A lone tryptophan sits on a strand of the target, a bacterial DUF559 domain-containing protein, at a site where strands meet helices and loops. The binder is a nanobody whose three variable loops are CDR1, CDR2 and CDR3. All structures and effects on binding here are computed estimates, untested by experiment.

Target: MKFRRQVPMGPYIVDFVCFEQKIIIELDGGQHQEQIEKDQKRDQFFQNQGYKVLRFWDNEVFQNINGVLEVIRMSCKNKSHVSS

Starting nanobody: QVQLVESGGGSVQAGGSLRLSCAASGTISSLQMVGWFRQAPGKEREGVAALIIVIGGTYYADSVKGRFTVSLDNAKNTVYLQMNSLKPEDTALYYCAAARRISLNPLSPESYKYWGQGTQVTVSA

Structure prediction before any mutation:
């Protein structure tokens, strides 16, 4: 599973994307930049192209990148088992 | 804003089953995690199960692994907790919770912003 950083996709630049698994990871700033409508429009753009959008607070990722990767890995595993 | 309403609680004998429901309304398309918590009288609220919505990843407390299953019905905007092989120690007020960000501690109450009112589960010996 390979992630690319800072990738232009349409009118947006995504923080991390895995093209093979169609997963986008977005890191939001710790000082609250919650714009529900903007986030929904952005997420819908990627979802329409078959991408799954995962949102984390950036402070949690910087403090524990291995933990974030473990969450993603376990969730992909569980999803595979649920579908069968 | 997001509203969560739990249902499906009740009384059951040990070994029985119950299915809890959590109906979500409001701006739910941006939710990233849902979780189930429980609190018995005199105890701290503890995480039971959690689900990362977009990718379907699930997490369970050790005390309920193999007995409880969390799932999501997107069409009904409803999260379920199927509880099998219930034990008296499962007796508690069960809460549904949701968040707009994924947390590295999905069974921690501090990871969630939206909470329901709770539904009582009572398991008799």
């Amino acid at each position: 599973m390979k992630f690319r950083r800072q990738v232009p996709m349409g009118p947006y630049i995504v923080d991390f994307v895995c093209f093979e698994q169609k997963i986008i990871i977005e890191l939001d700033g710790g000082q609250h930049q919650e714009q529900i409508e903007k986030d929904q429009k952005r997420d819908q753009f990627f979802q329409n192209q078959g991408y799954k959008v995962l949102r984390f607070w950036d402070n949690e990722v910087f403090q524990n990148i291995n933990g974030v990767l473990e969450v993603i890995r376990m969730s992909c595993k569980n999803k595979s088992h649920v579908s069968s | 804003q997001v509203q969560l309403v739990e249902s499906g609680g009740g009384s059951v004998q040990a070994g029985g089953s119950l299915r809890l429901s959590c109906a979500a309304s409001g701006t739910i398309s941006s939710l990233q995690m849902v979780g189930w918590f429980r609190q018995a009288p005199g105890k701290e609220r503890e995480g039971v199960a959690a689900l990362i919505i977009v990718i379907g990843g699930t997490y369970y407390a050790d005390s309920v692994k193999g007995r409880f299953t969390v799932s999501l019905d997107n069409a009904k905007n409803t999260v379920y907790l199927q509880m099998n092989s219930l034990k008296p120690e499962d007796t508690a007020l069960y809460y549904c919770a949701a968040a707009r960000r994924i947390s590295l501690n999905p069974l921690s109450p501090e990871s969630y912003k939206y909470w329901g009112q709770g539904t009582q589960v009572t398991v008799s010996a």

Numbering runs sequentially along each chain rather than by an antibody scheme. Every change is made in the nanobody, and each variant is built on and compared with the best design so far.

What does I55D do in CDR2? The modelled interface deteriorates. Ile55 lies against the target's Lys52, Leu54 and Ser75, whereas the aspartate variant cannot be placed reliably. A charge is probably costly on this partly greasy surface, even with a lysine nearby.

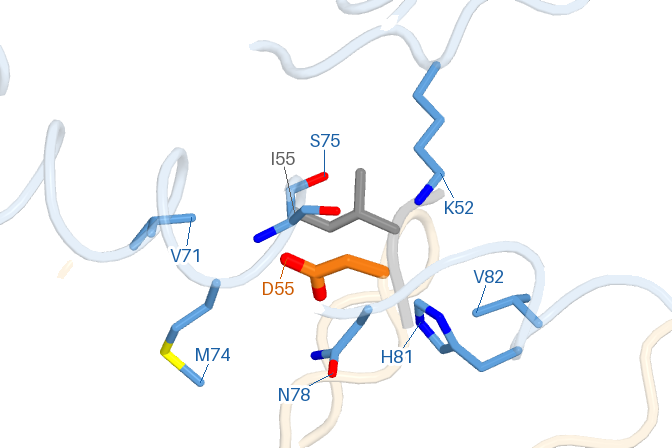
I55D near target Lys52, Val71, Met74 and Ser75, with the old side chain gray, the new one orange and target residues blue. Only one of the repeated predictions is pictured each time, with dashes for its possible hydrogen bonds; the text counts only contacts that most of the models share.

How does Q32A fare in CDR1? It makes the modelled interface deteriorate. Gln32 hydrogen-bonds to the target backbone at Val53 and Arg55 and rests against Leu54 and Arg55. Alanine's side chain cannot form such bonds, which may be why the variant's position on the target becomes uncertain.

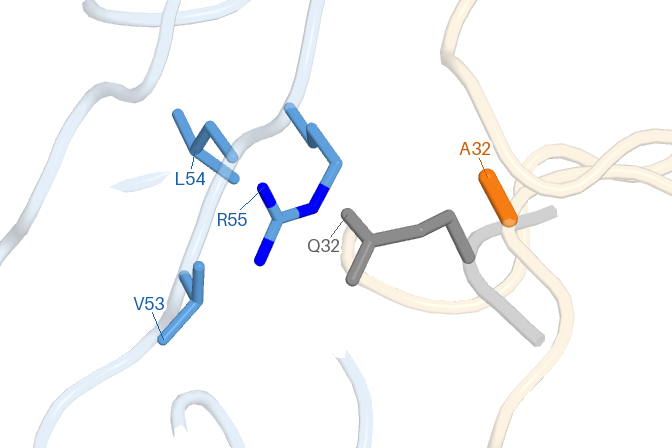
Q32A beside target Val53, Leu54 and Arg55.

What follows from S30F in CDR1 with L104Y in CDR3? The modelled interface holds level. Phe30 covers the target's Ile36 and Gln40, which serine only grazed, but binder Ser29 loses its hydrogen bond to Gln40. Tyr104 keeps leucine's backbone bond to target Glu60 and contact with Asn64 and Gly67, while losing Val68. Gains and losses may cancel.

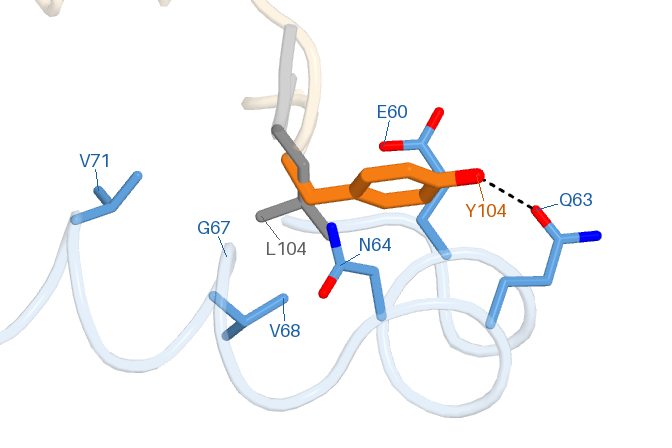
L104Y with target Glu60, Asn64, Gly67 and Val68.

And Y59G in CDR2 with L104I? There is little change in the modelled interface. Glycine gives up Tyr59's contact with target Met74, which therefore seems dispensable. Ile104, hydrophobic like leucine, retains the backbone bond to target Glu60 and still meets Asn64, Gly67 and Val68.

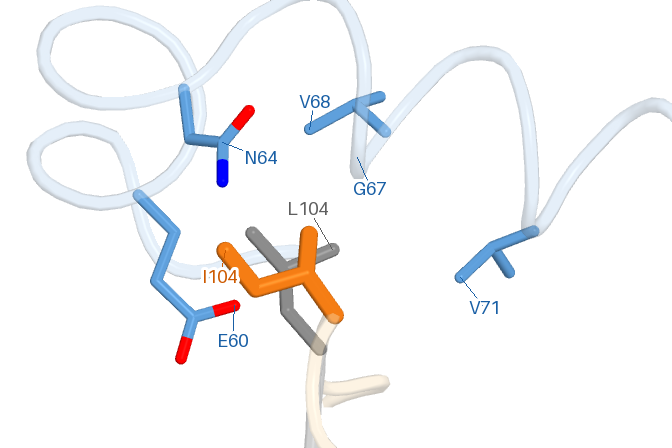
L104I with target Glu60, Asn64, Gly67 and Val68.

What happens when Y59H accompanies R100N in CDR3? The modelled interface stays about the same. His59 leaves target Met74, and Asn100 loses arginine's contact with target Ile36 and salt bridge to Glu34. Binder Lys113 loses its bridge to Glu34 too. These charge pairs apparently add little, perhaps because water competes for them.

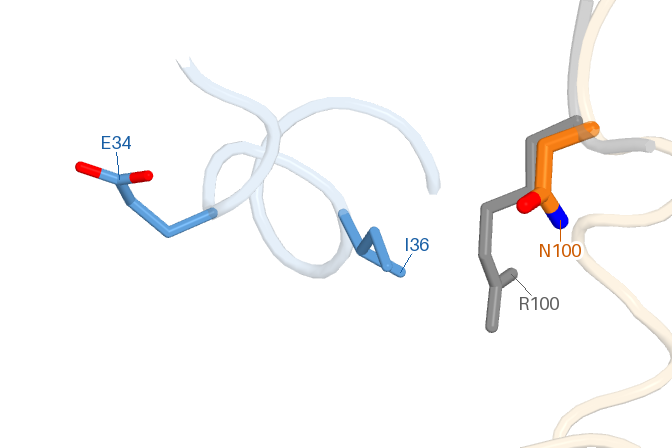
R100N near target Glu34 and Ile36.

What is the effect of S29H in CDR1? The modelled interface neither improves nor deteriorates. Serine's hydrogen bond to target Gln40 gives way to a histidine ring resting on the same residue, seemingly an even exchange.

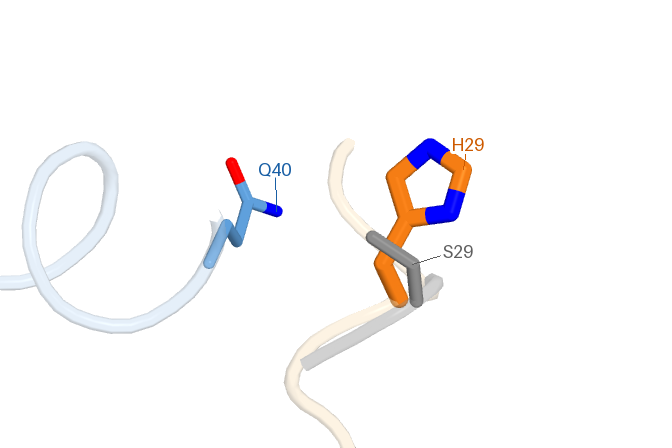
S29H beside target Gln40.

How about T58K in CDR2? It leaves the modelled interface much as it was. Threonine only brushes target Asn78, and lysine finds no lasting partner, as expected at a peripheral position. Small shifts elsewhere, including a hydrogen bond from binder Tyr114 to target Glu34, bring no net gain.

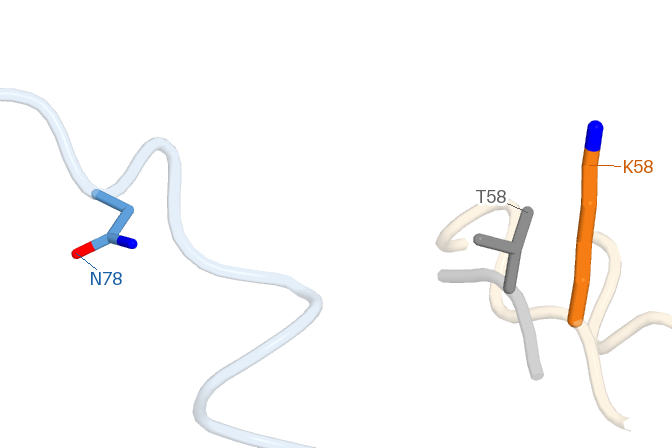
T58K near target Asn78.

What comes of I102F in CDR3? The modelled interface deteriorates. Ile102 fits against the target's Leu54 and Phe56 while its backbone hydrogen-bonds to that of Arg55. With phenylalanine, no dependable binding arrangement emerges. The ring may be too bulky to let the backbones pair. The starting sequence remains the best design so far.

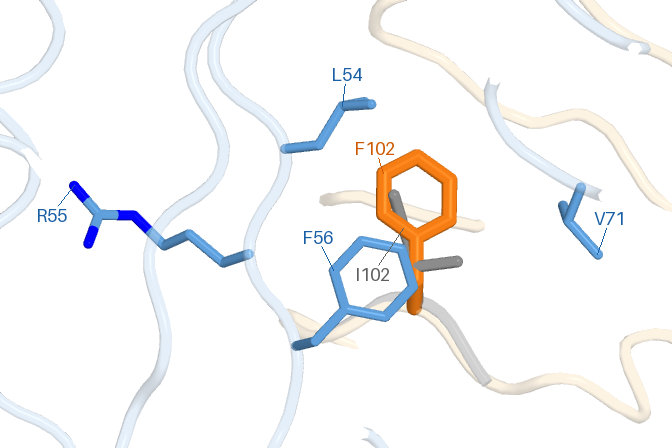
I102F among target Leu54, Arg55, Phe56 and Val71.

What does the neighbouring change S103T do? The modelled interface improves, and Thr103 is carried forward. Serine and threonine both only skim target Glu60. Binder Arg101 gains contact with target Phe56, but it also did so in the S30F and L104Y variant without benefit. Branched threonine might steady the loop, though the contacts do not explain the gain.

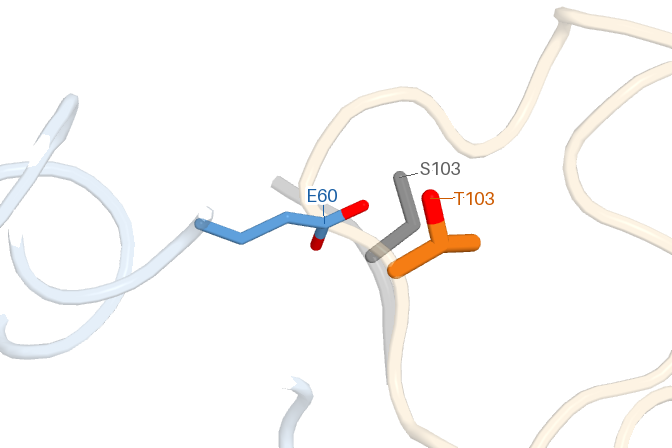
S103T beside target Glu60.

How does R101D fare in CDR3? Here the modelled interface deteriorates. Arg101 lies against the target's Asp28, Arg55, Phe56 and Trp57, forming salt bridges with Asp28 and Asp39. Aspartate touches the same patch but loses the bridges and puts a negative charge beside Asp28, a likely source of repulsion.

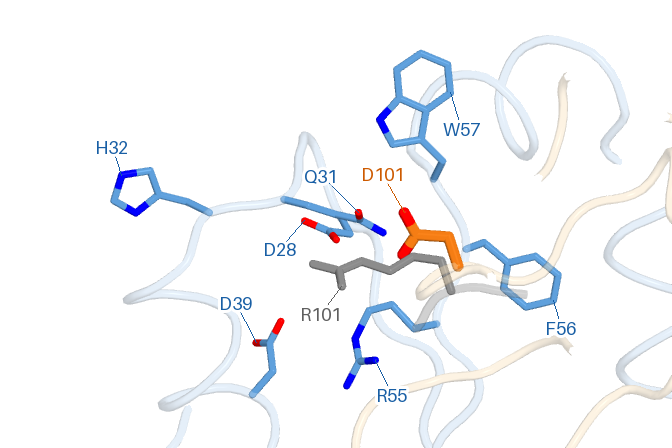
R101D near target Asp28, Asp39, Arg55 and Trp57.

What results from R101H together with L104M? The modelled interface improves greatly, and both changes are kept. His101 hydrogen-bonds to target Asp28 and stays against Arg55, Phe56 and Trp57. Being mostly neutral, it plausibly avoids arginine's repulsion with Arg55. Flexible Met104 preserves leucine's contacts and reaches further, to target Val71. Binder Arg100 also gains a salt bridge to target Asp39, though it now sits near Arg55. Neither change is tested alone, so the credit cannot be divided.

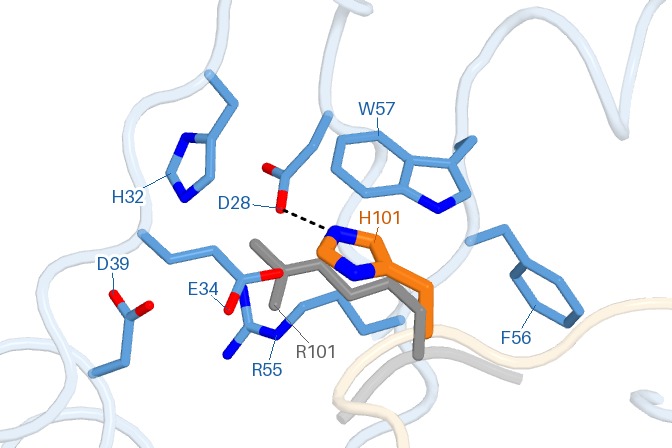
R101H with target Asp28, Arg55, Phe56 and Trp57.

What about T27V and S29T, both in CDR1? The modelled interface is essentially unchanged. Val27 settles against the target's Ile36, Glu37 and Gln40, where threonine made only glancing contact with the helix. Thr29 hydrogen-bonds to target Gln40 and Gln44, replacing serine's bonds to Gln44 and Gln47. This helix seems to accept several arrangements of small side chains.

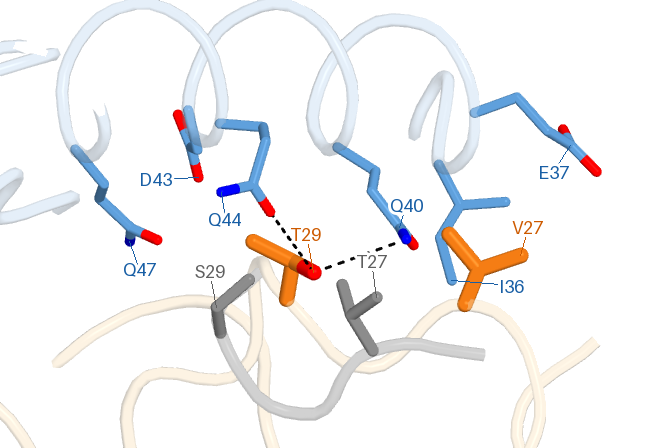
S29T and T27V along target Ile36, Glu37, Gln40 and Gln44.

What happens with R100D and H101Q in CDR3? The modelled interface deteriorates sharply, and the nanobody has no trustworthy placement. Asp100 puts a negative charge where arginine paired with target Asp39, while Gln101 removes the ring that lay against target Phe56 and Trp57. Either could be responsible.

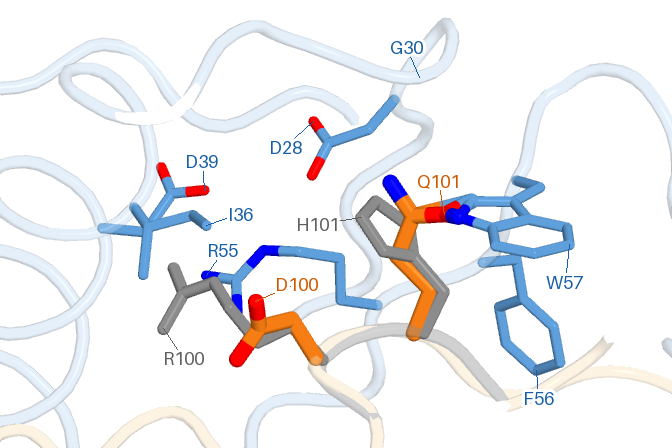
H101Q and R100D near target Asp28, Asp39, Arg55 and Trp57.

And R100Y on its own? This change improves the modelled interface and joins the best design so far. Tyrosine keeps the contact with target Ile36, giving up both the salt bridge to Asp39 and the like-charge approach to Arg55. Binder Thr27 and Ser29 also gain contacts along that helix. Since asparagine, also neutral, brought no gain in an earlier paired variant, the ring's fit against Ile36 may matter beyond the loss of charge.

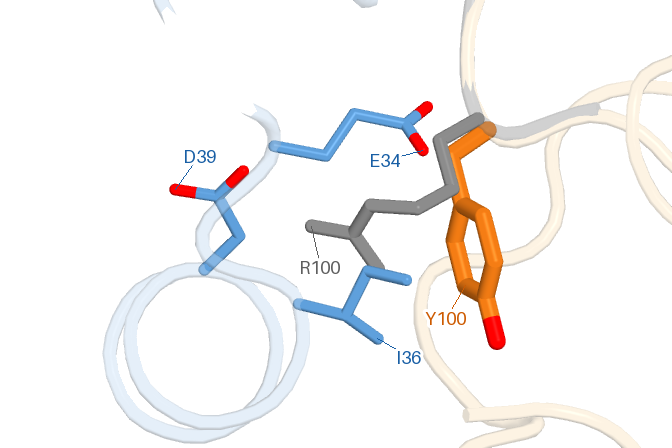
R100Y with target Glu34, Ile36 and Asp39.

What do H101E and I102F do together? A steep deterioration of the modelled interface follows, with no reliable arrangement of the complex. Glutamate brings a negative charge where histidine bonded to target Asp28, and phenylalanine may crowd Leu54 and Phe56. Both suspicions fit the earlier single changes R101D and I102F, but their shares here are unknown.

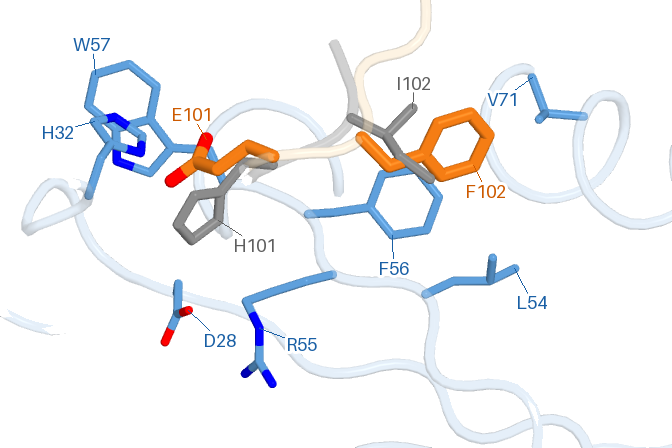
H101E and I102F near target Asp28, Leu54, Phe56 and Trp57.

How does Q32K fare in CDR1? The modelled interface holds steady, and glutamine stays. Lysine keeps the hydrogen bond to the target's Val53 backbone and adds a salt bridge to Asp43. However, it loses the bond to Arg55 and approaches that residue's positive charge, while binder Ser30 loses hydrogen bonds to target Gln40 and Asp43. The trade looks even.

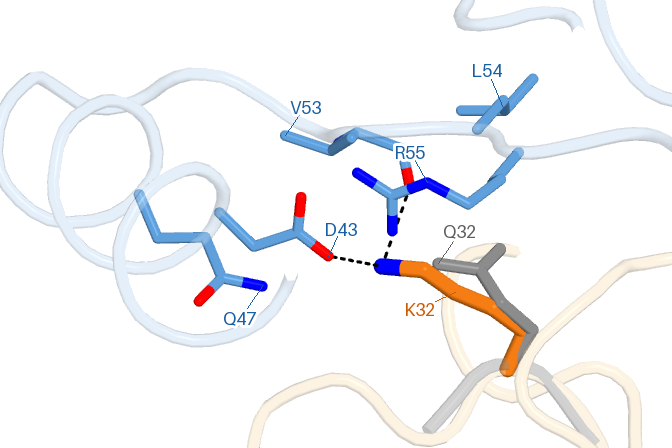
Q32K with target Asp43, Val53 and Arg55.

What if Q32K is combined with I52L in CDR2? The modelled interface deteriorates. Lys32 again bonds to target Asp43 and Val53, and Leu52 reaches target Val71, where isoleucine had no persistent contact. Yet binder Gln1 and Thr27 leave target Ile36, and binder Ile28 loses its backbone bond to Gln40. Since Q32K alone is neutral, I52L is implicated, at least in this pairing, perhaps by shifting how the nanobody sits.

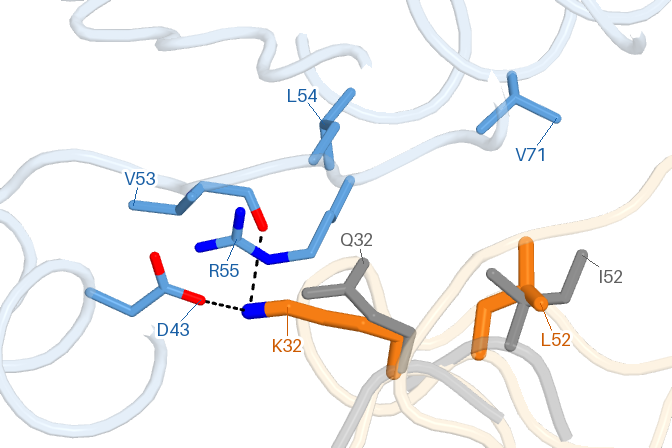
Q32K and I52L near target Asp43, Val53, Arg55 and Val71.

And Q32K with Y114F in CDR3? Deterioration of the modelled interface is the result. Lys32 bonds as before, but Phe114 loses tyrosine's hydrogen bond to target Glu34 and its contact with Ile36. Binder Gln1 and Ser29 also lose contacts along that helix. With lysine tolerated alone, the missing hydroxyl is the likely cause.

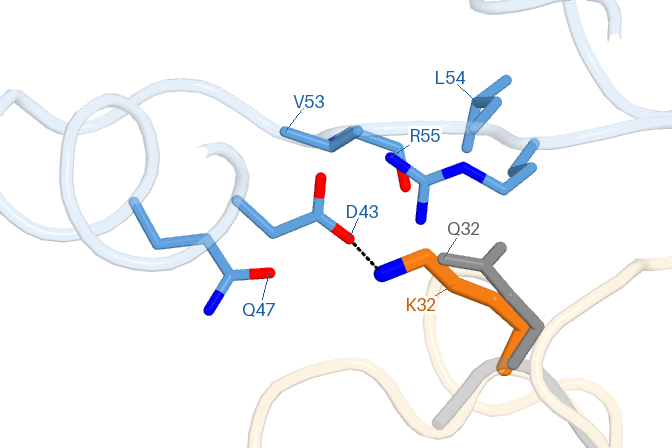
Q32K beside target Asp43, Val53 and Arg55.

What comes of T27S in CDR1 with M104N in CDR3? The modelled interface deteriorates severely. Ser27 only grazes the target's Ile36 and Gln40, which threonine covered. Asn104 keeps the backbone bond to target Glu60 and adds another hydrogen bond there, but abandons Asn64, Gly67, Val68 and Val71. Losing that largely nonpolar contact is probably the greater cost, although the changes are not separated.

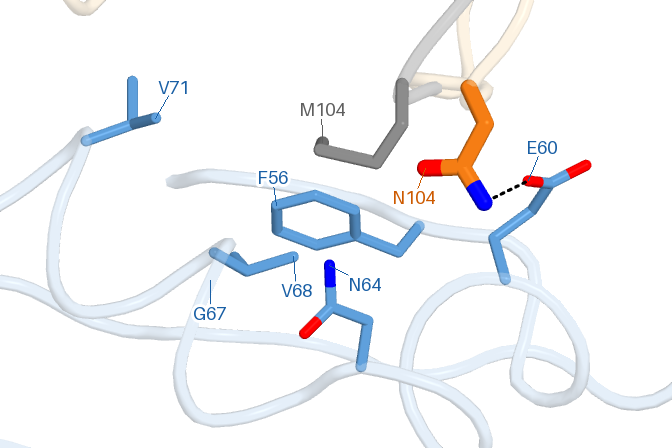
M104N with target Glu60, Asn64, Val68 and Val71.

The best design overall carries R100Y, R101H, S103T and L104M, all in CDR3. Its interface is confidently modelled and predicted to be far better than the starting one.

Final nanobody: QVQLVESGGGSVQAGGSLRLSCAASGTISSLQMVGWFRQAPGKEREGVAALIIVIGGTYYADSVKGRFTVSLDNAKNTVYLQMNSLKPEDTALYYCAAAYHITMNPLSPESYKYWGQGTQVTVSA

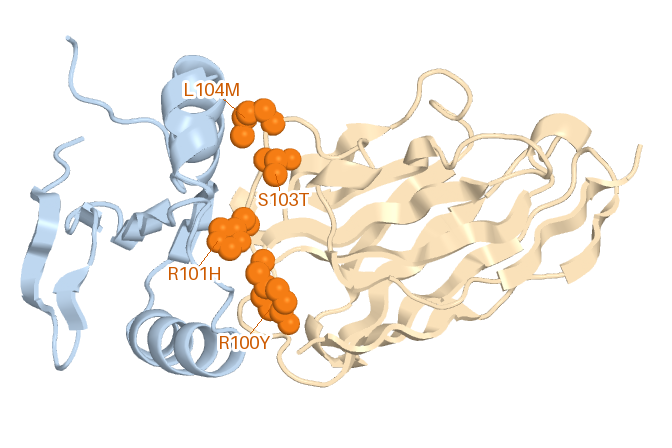
The final complex, with the target pale blue, the binder pale orange and side chains that differ from the start as orange spheres.

The predictions favor a binder centred on CDR3. They prefer tyrosine at 100 against target Ile36, histidine at 101 between Asp28 and Trp57, and isoleucine at 102 against Leu54 and Phe56, its backbone paired with Arg55. Threonine is preferred at 103, for unclear reasons. Position 104 suits a hydrophobic side chain, with methionine reaching target Val68 and Val71.

Around this core, the predictions favor a side chain at binder position 32 that can hydrogen-bond to the target's strand backbone, nonpolar Ile55 in CDR2, and Tyr114 bonded to target Glu34. Binder positions 29, 58 and 59 appear tolerant. They argue against acidic residues at 55 and 101, and possibly 100, against phenylalanine at 102 or alanine at 32, and probably against a short polar residue at 104. Extra contacts or salt bridges alone do not reliably improve predicted binding to this target.